Engineer: The target is a metallopeptidase family protein from Clostridia, or possibly one domain of it: MSVISIERFGDILDELAQELPGEFYDELNLGVCLEPSPKLHPQARGNDLYILGEYSCSSMGRGVVIYYGSFERLFGDLSEDGLKDEIRKTLRHEFRHHMEGRAGERGLEIEDENNLKGYLNS

The starting antibody Fv, with heavy (HC) and light (LC) chains each numbered sequentially, is: VH: DVQLVESGGGLVQPGGSRKLSCAASGFTFSKDKMHWVRQAPEMGLEWVAYIIGSGYVIYYGDTVKGRFTISRDNPKNTLFLQMTSLRSEDTAMYYCARASIDKDKGYELDFYWGQGTSVTVSS VL: NIMLTQSPSSLAVSAGERVTMSCKSTQSLFDAYYNLNLLAWYQQKPGQSPKLLIYWASNRASGVPDRFTGSGSGTDFTLTINSVQPEDLAVYYCHQLSYPETFGGGTKLEIK

Predicted complex (target, then binder):
């Protein structure tokens, strides 16, 4: 199986973004941004902890970033359907950050911190 | 007939903000990918940003990430570029451009450019 | 980022002559899923916005005269004007449409 192109990845991401109810995009003025480069987690000990997506909230607004390069590095051997499932999970995880951020909740941030601690202590 | 009319350009101080608009007509705006591309005086073309038809997925060039925001209002057939933290190197003619891909005709591409609106960043 | 190098940067020819200009990319522009080279050519006449000439390396856009021919694949692409006309005075740009999108530096064509 060849690695899916960023162009096809983008088309899949567009389809998945349209699965979400329109109200999920309220206050998401920066939208879903696709990045071609991978993003290695700053605390990675090797090429084994990549950031697939991020939710950001800044003075410019709120947005979701999806890192194509990270998917290429971690999931380059998956079928297109398998990759689509991973993209869907990542996208929905970041939108949950958006929903919690709007409501002032920190549940997913705490979960992400705990997962990182597990990685570092393994 | 396709028309793209950019507006909102002008003179702005470094560090300032400016919002560009592009009014579209003559096609189904909500189906087409839209671009901002700029051309500095006596220079070549630089892709700035692009947004898919739905408006949900967005792509930025490296030089503008974190400073510029592309958006669209599909009911009003209008594309926007919100610019902040402007620098002298942002001085350019800004074009909006429509990309239409017909997958039933072998992915036939139509890529149509507006006339542009000029932004000058100067003290 | 994929870089596009256009050559020559400029040239001057007489009307009726054949012109060839090059666009080379640092990576292959072939997309195997779509079976397409993600490259377009534009013409920008003095004082005007760019106009699409060639899409996917070799397909003429609607209304473009037959004298314009695109060819090449992968990393090496060519725009040919078989019999240059006075109205072909312009800068010609190649554009790769993978992310992030980039343009070549342009080839300026002058008519003697």
């Amino acid at each position: 199986m060849s690695v899916i192109s960023i162009e096809r990845f983008g088309d899949i991401l567009d389809e998945l973004a349209q699965e979400l109810p329109g109200e999920f995009y309220d206050e998401l003025n920066l939208g879903v941004c696709l990045e071609p480069s991978p993003k290695l987690h700053p605390q990675a000990r090797g090429n084994d902890l990549y950031i697939l997506g991020e939710y950001s909230c800044s003075s410019m607004g709120r947005g979701v970033v999806i890192y194509y390069g990270s998917f290429e590095r971690l999931f380059g051997d998956l079928s297109e359907d398998g990759l689509k499932d991973e993209i869907r999970k990542t996208l929905r995880h970041e939108f949950r950050h958006h929903m919690e951020g709007r409501a002032g909740e920190r549940g997913l941030e705490i979960e992400d911190e705990n997962n990182l601690k597990g990685y570092l202590n393994s | 007939d396709v028309q793209l009319v950019e507006s909102g350009g002008g003179l702005v101080q470094p560090g300032g903000s400016r919002k560009l608009s592009c009014a579209a007509s003559g096609f189904t705006f909500s189906k087409d990918k839209m671009h901002w591309v700029r051309q500095a005086p006596e220079m070549g073309l630089e892709w700035v940003a692009y947004i898919i038809g739905s408006g949900y997925v967005i792509y930025y060039g490296d030089t503008v990430k974190g400073r510029f925001t592309i958006s669209r209002d599909n009911p009003k057939n209008t594309l926007f570029l919100q610019m902040t933290s402007l620098r002298s190197e942002d001085t350019a003619m800004y074009y909006c451009a429509r990309a239409s891909i017909d997958k039933d005709k072998g992915y036939e591409l139509d890529f149509y450019w507006g006339q542009g609106t000029s932004v000058t960043v100067s003290s | 980022n994929i870089m596009l190098t256009q050559s020559p940067s400029s040239l001057a020819v007489s009307a009726g002559e054949r012109v060839t200009m090059s666009c080379k990319s640092t990576q292959s522009l072939f997309d195997a899923y779509y079976n397409l080279n993600l490259l377009a050519w534009y013409q920008q006449k003095p004082g005007q916005s760019p106009k699409l000439l060639i899409y996917w390396a070799s397909n003429r856009a609607s209304g473009v005269p037959d004298r314009f021919t695109g060819s090449g694949s992968g990393t090496d692409f060519t725009l040919t004007i078989n019999s240059v006309q006075p109205e072909d005075l312009a800068v010609y740009y190649c554009h790769q449409l993978s992310y992030p999108e980039t343009f070549g530096g342009g080839t300026k064509l002058e008519i003697k």

Analyst: Every structure here, and every gain, loss or tie, is a computational estimate rather than a measurement.

Engineer: What does LC Tyr33 to Trp do in CDR-L1?

Analyst: The calculation is indifferent to it. Tyrosine rests against target Arg8, and the larger indole also reaches Ile4 and Glu80, without evident benefit. The starting sequence remains the working design.

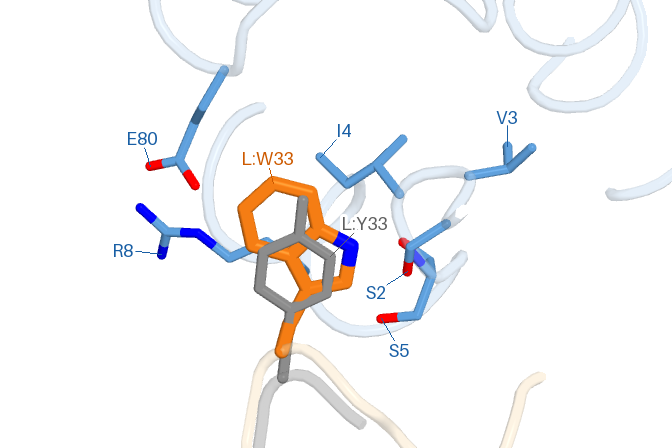
LC Tyr33 to Trp near target Ile4, Arg8 and Glu80, with the old side chain gray, the new one orange and target residues blue. The close-ups each come from a single predicted structure, whose polar contacts are dashed; the description keeps to bonds found in a majority of the models.

Engineer: And HC Ile58 to Tyr with LC Tyr33 to Thr?

Analyst: That candidate is strongly disfavored. Ile58, in CDR-H2, makes backbone hydrogen bonds with target strand residues Val32 and Leu34. A ring might disturb that pairing, while threonine might lose target Arg8, but no reliable complex emerges to tell us.

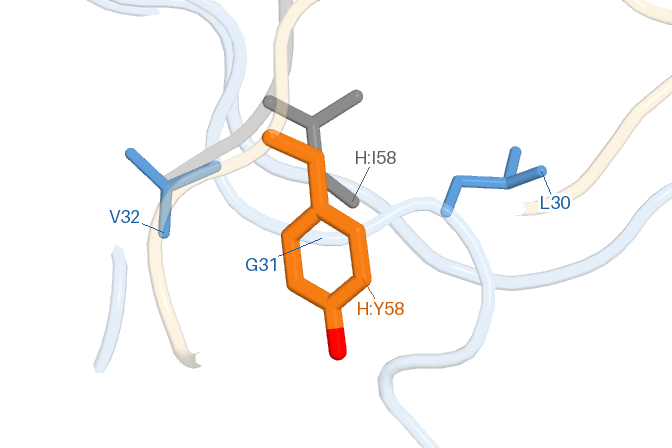
HC Ile58 to Tyr beside target Leu30, Gly31 and Val32.

Engineer: How about HC Ile52 to Asp and HC Ser54 to Ile?

Analyst: The calculation strongly disfavors them and cannot settle on a binding mode. The original CDR-H2 residues lie against Asp14 and Gln18, respectively, on a target helix. Placing a carboxylate beside Asp14 plausibly causes repulsion, though Ile54 may also contribute.

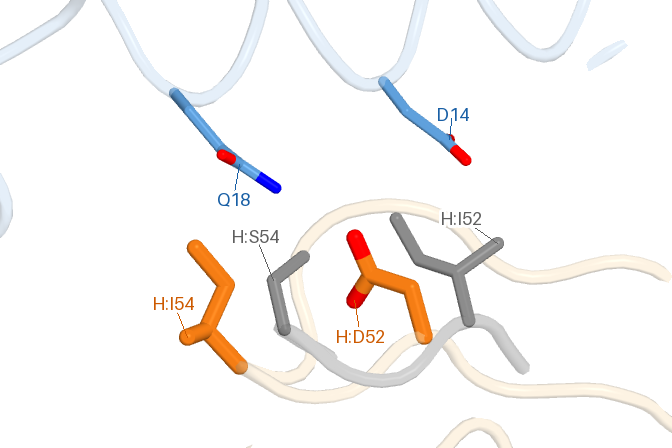
HC Ile52 to Asp and HC Ser54 to Ile near target Asp14 and Gln18.

Engineer: What about HC Val57 to Ala with LC Tyr99 to Gly?

Analyst: Heavily disfavored, with the antibody's placement uncertain. Val57 touches target Leu13 and Asp14; Tyr99, in CDR-L3, touches target Ile6 and hydrogen-bonds to Glu7 through its backbone. Trimming both probably removes too much packing.

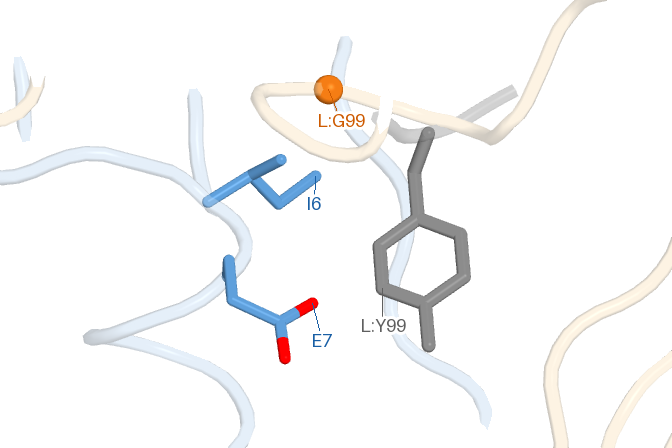
LC Tyr99 to Gly beside target Ile6 and Glu7.

Engineer: Suppose LC Tyr33 to Gly accompanies LC Tyr99 to Ser.

Analyst: The pair is disfavored. Gly33 gives up target Arg8, while Ser99 retains the Ile6 contact and backbone bond to Glu7. HC Tyr59 gains contact with target Pro36, apparently too little to offset losing the rings.

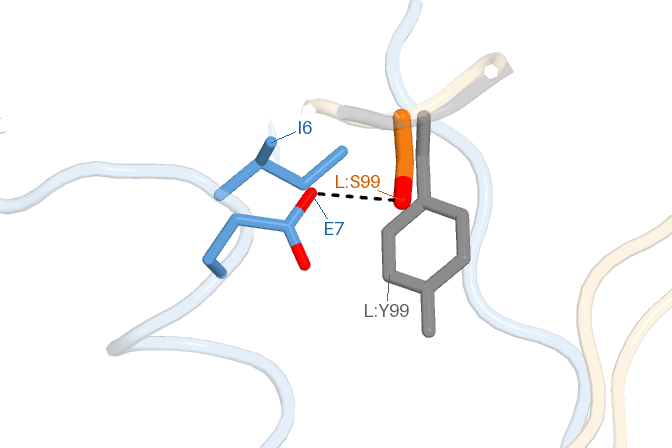
LC Tyr99 to Ser beside target Ile6 and Glu7.

Engineer: How does HC Ile52 to Asn fare with LC Asp31 to Val?

Analyst: It is strongly disfavored by the calculation. Ile52 contacts target Asp14, and Asp31, in CDR-L1, hydrogen-bonds to target Ser5. Valine's side chain cannot make that bond, but without a trustworthy model the cause stays open.

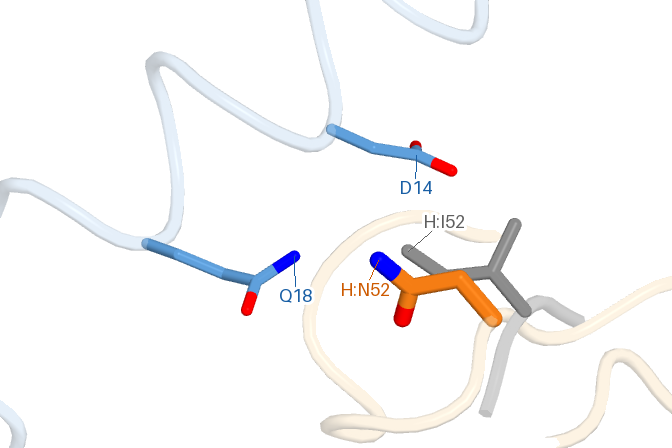
HC Ile52 to Asn near target Asp14 and Gln18.

Engineer: And LC Tyr34 to His alone?

Analyst: The calculation disfavors it. This CDR-L1 tyrosine lies against target Glu7 and Arg8 and hydrogen-bonds to Asp11. Histidine, probably too short, holds no consistent contact, and the bond from LC Asp31 to target Ser5 also disappears.

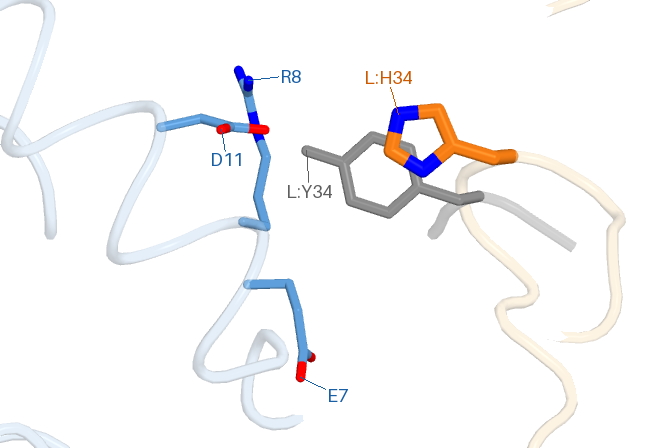
LC Tyr34 to His near target Glu7, Arg8 and Asp11.

Engineer: What happens with HC Ile52 to Lys and LC Asp31 to Ala?

Analyst: This candidate is favored and becomes the working design. Lysine keeps the contact with target Asp14 and adds a salt bridge to Asp11, while alanine lets go of target Ser5. A positive charge should suit this acidic helix face, although neither replacement is assessed alone.

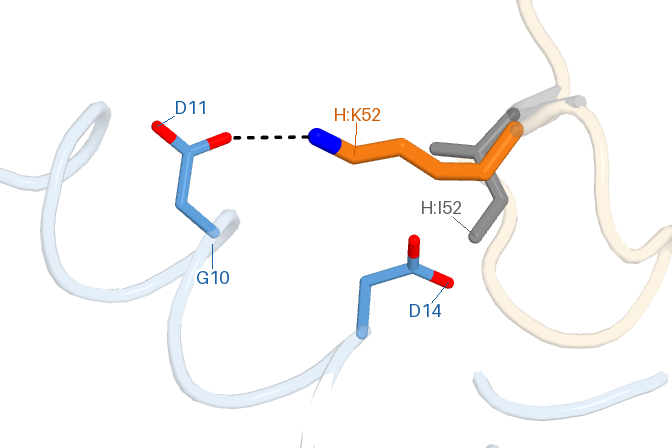
HC Ile52 to Lys beside target Gly10, Asp11 and Asp14.

Engineer: What of LC Tyr33 to Val with LC Tyr34 to Phe?

Analyst: They are strongly disfavored, yielding no dependable complex. In the working design, Tyr33 touches and hydrogen-bonds to target Arg8, and Tyr34 bonds to target Asp11. Both new side chains lack hydroxyls, which may explain the decline.

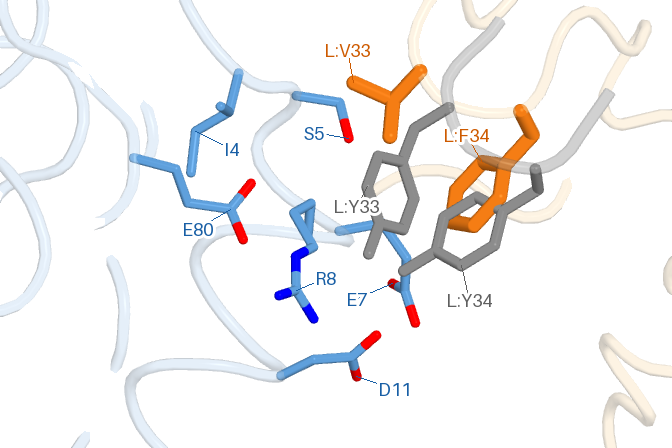
LC Tyr33 to Val and LC Tyr34 to Phe near target Glu7, Arg8 and Asp11.

Engineer: And HC Val57 to Phe?

Analyst: The calculation disfavors it by a wide margin. The ring keeps target Leu13, leaves Asp14 and reaches Val32, Cys33 and Leu34. HC Tyr59 gains target Cys33 and LC Tyr34 gains target Glu7. However, HC Ile58 and LC Tyr99 lose their hydrogen bonds to the backbone of target Leu34, and HC Tyr60 loses target Cys33. The bulk seems to pry the strand pairing open.

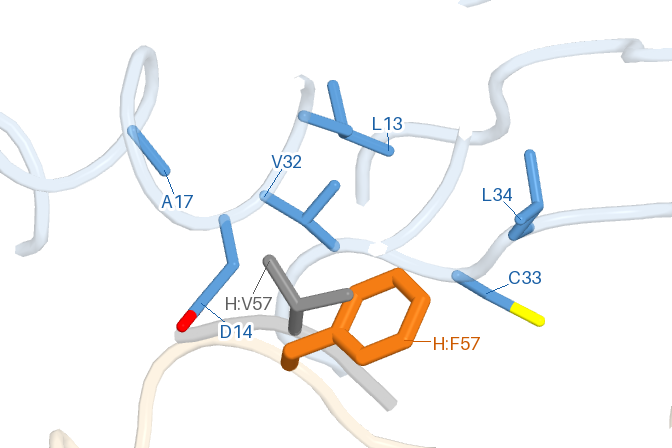
HC Val57 to Phe among target Leu13, Asp14, Val32, Cys33 and Leu34.

Engineer: How about HC Ser54 to Asp with LC Ser98 to Thr?

Analyst: Strongly disfavored, and the docking is unresolved. Ser54 hydrogen-bonds to target Asp14 and touches Gln18; Ser98, in CDR-L3, bonds to target Glu7. Aspartate would swap a donor for a repelling charge, and threonine's methyl might crowd its site.

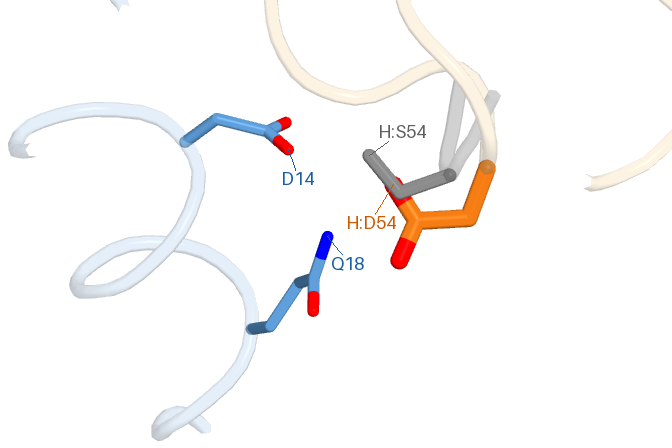
HC Ser54 to Asp near target Asp14 and Gln18.

Engineer: What comes of HC Tyr56 to Leu with HC Val57 to Thr?

Analyst: The calculation strongly favors the pair, which joins the working design. Leucine preserves tyrosine's contacts with target Ala17, Gln18 and Tyr25, and its backbone bond with Val32. Threonine keeps target Leu13 and Asp14, adds Val32 and hydrogen-bonds to Asp14. A valine-sized residue with a hydroxyl appears to suit this partly polar spot, though leucine may share the credit.

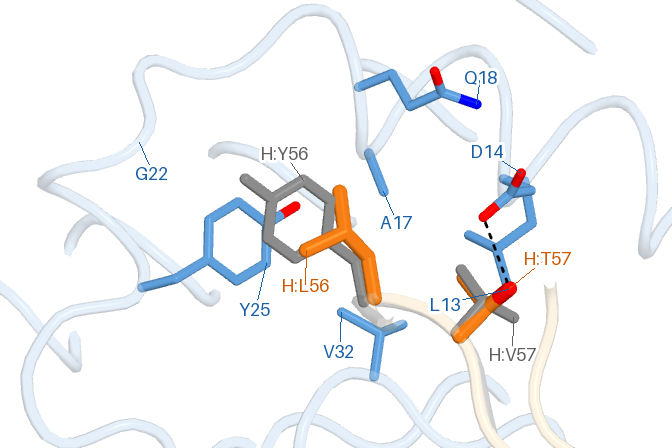
HC Tyr56 to Leu and HC Val57 to Thr among target Leu13, Asp14, Ala17, Gln18, Tyr25 and Val32.

Engineer: And LC Ser98 to Tyr with LC Tyr99 to Phe?

Analyst: That combination is sharply disfavored, with no credible arrangement. Ser98 bonds to target Glu7, while Tyr99 now touches target Ile6, Leu34 and Pro36 and bonds to the Leu34 backbone. Phenylalanine lacks the hydroxyl for that bond, and Tyr98 may be too large.

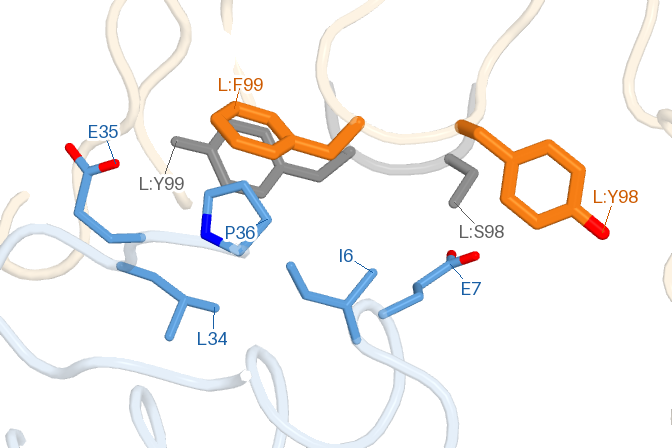
LC Ser98 to Tyr and LC Tyr99 to Phe near target Ile6, Glu7, Leu34 and Pro36.

Engineer: What about HC Thr57 to Arg with LC Tyr99 to Met?

Analyst: These are strongly disfavored, and the pose is in doubt. Arginine could complement target Asp14 but may not fit where threonine sits against Leu13 and Val32. Methionine cannot reproduce tyrosine's hydroxyl bond to target Leu34.

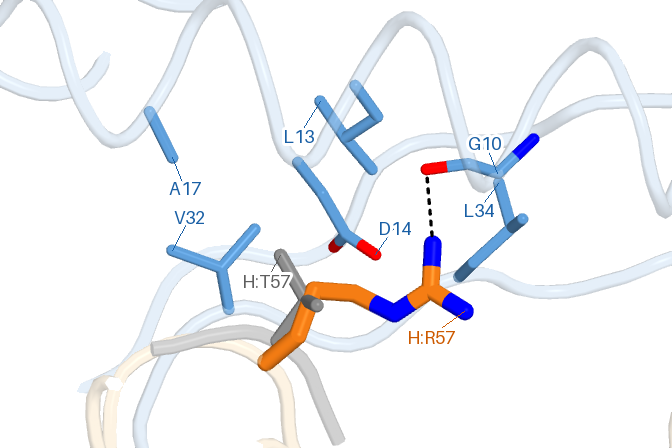
HC Thr57 to Arg among target Leu13, Asp14, Val32 and Leu34.

Engineer: And HC Ile58 to Met?

Analyst: It is favored by the calculation and carried forward. The backbone bonds with target Val32 and Leu34 persist, while the side chain trades Cys33 for Leu30 and Gly31. HC Tyr59 also gains a hydrogen bond to the backbone of target Gly10. Flexible, unbranched methionine may lie more comfortably along the strand.

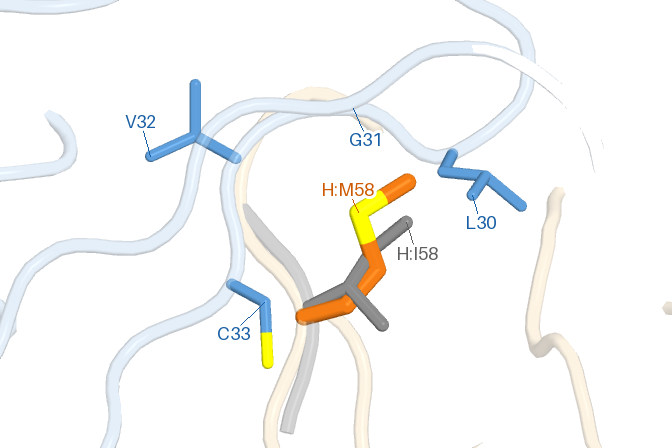
HC Ile58 to Met beside target Leu30, Gly31, Val32 and Cys33.

Engineer: Which design comes out best overall?

Analyst: The one carrying HC Lys52, Leu56, Thr57 and Met58 with LC Ala31. It is strongly favored over the start, and its interface is confidently predicted: VH: DVQLVESGGGLVQPGGSRKLSCAASGFTFSKDKMHWVRQAPEMGLEWVAYIKGSGLTMYYGDTVKGRFTISRDNPKNTLFLQMTSLRSEDTAMYYCARASIDKDKGYELDFYWGQGTSVTVSS VL: NIMLTQSPSSLAVSAGERVTMSCKSTQSLFAAYYNLNLLAWYQQKPGQSPKLLIYWASNRASGVPDRFTGSGSGTDFTLTINSVQPEDLAVYYCHQLSYPETFGGGTKLEIK

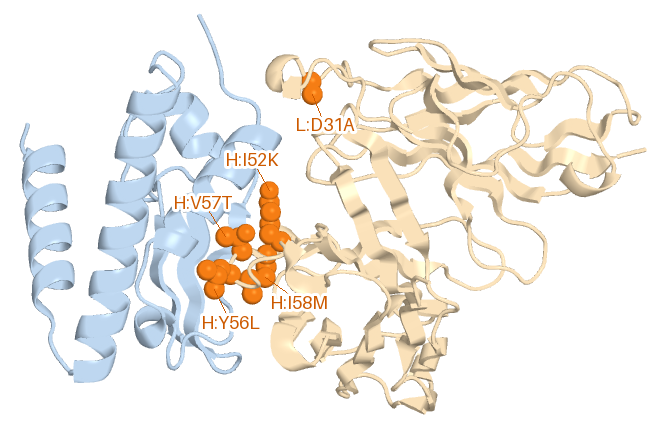
The final complex, with the target pale blue, the binder pale orange and side chains that differ from the start as orange spheres.

Engineer: So what does this target want from a binder?

Analyst: The predictions favor CDR-H2 pairing with the target strand at Val32 and Leu34, using nonpolar HC Leu56 and Met58 around a compact, hydrogen-bonding Thr57. HC Tyr59 and framework Tyr60, Lys65 and Thr69 support it, with Lys65 salt-bridging target Glu35.

Along the acidic target helix, they favor positive charge and hydrogen-bond donors: HC Lys52 and LC Tyr34 for Asp11, HC Ser54 and Thr57 for Asp14, and LC Ser98 for Glu7. They also favor an aromatic at LC 33 against target Arg8, and LC Tyr99 reaching target Ile6 and Leu34.

They argue against bulk at HC 57 and shortening LC Tyr34. More tentatively, since the evidence comes from paired replacements, they discourage acidic residues facing target Asp14 and stripping rings or hydroxyls from the contacting LC tyrosines.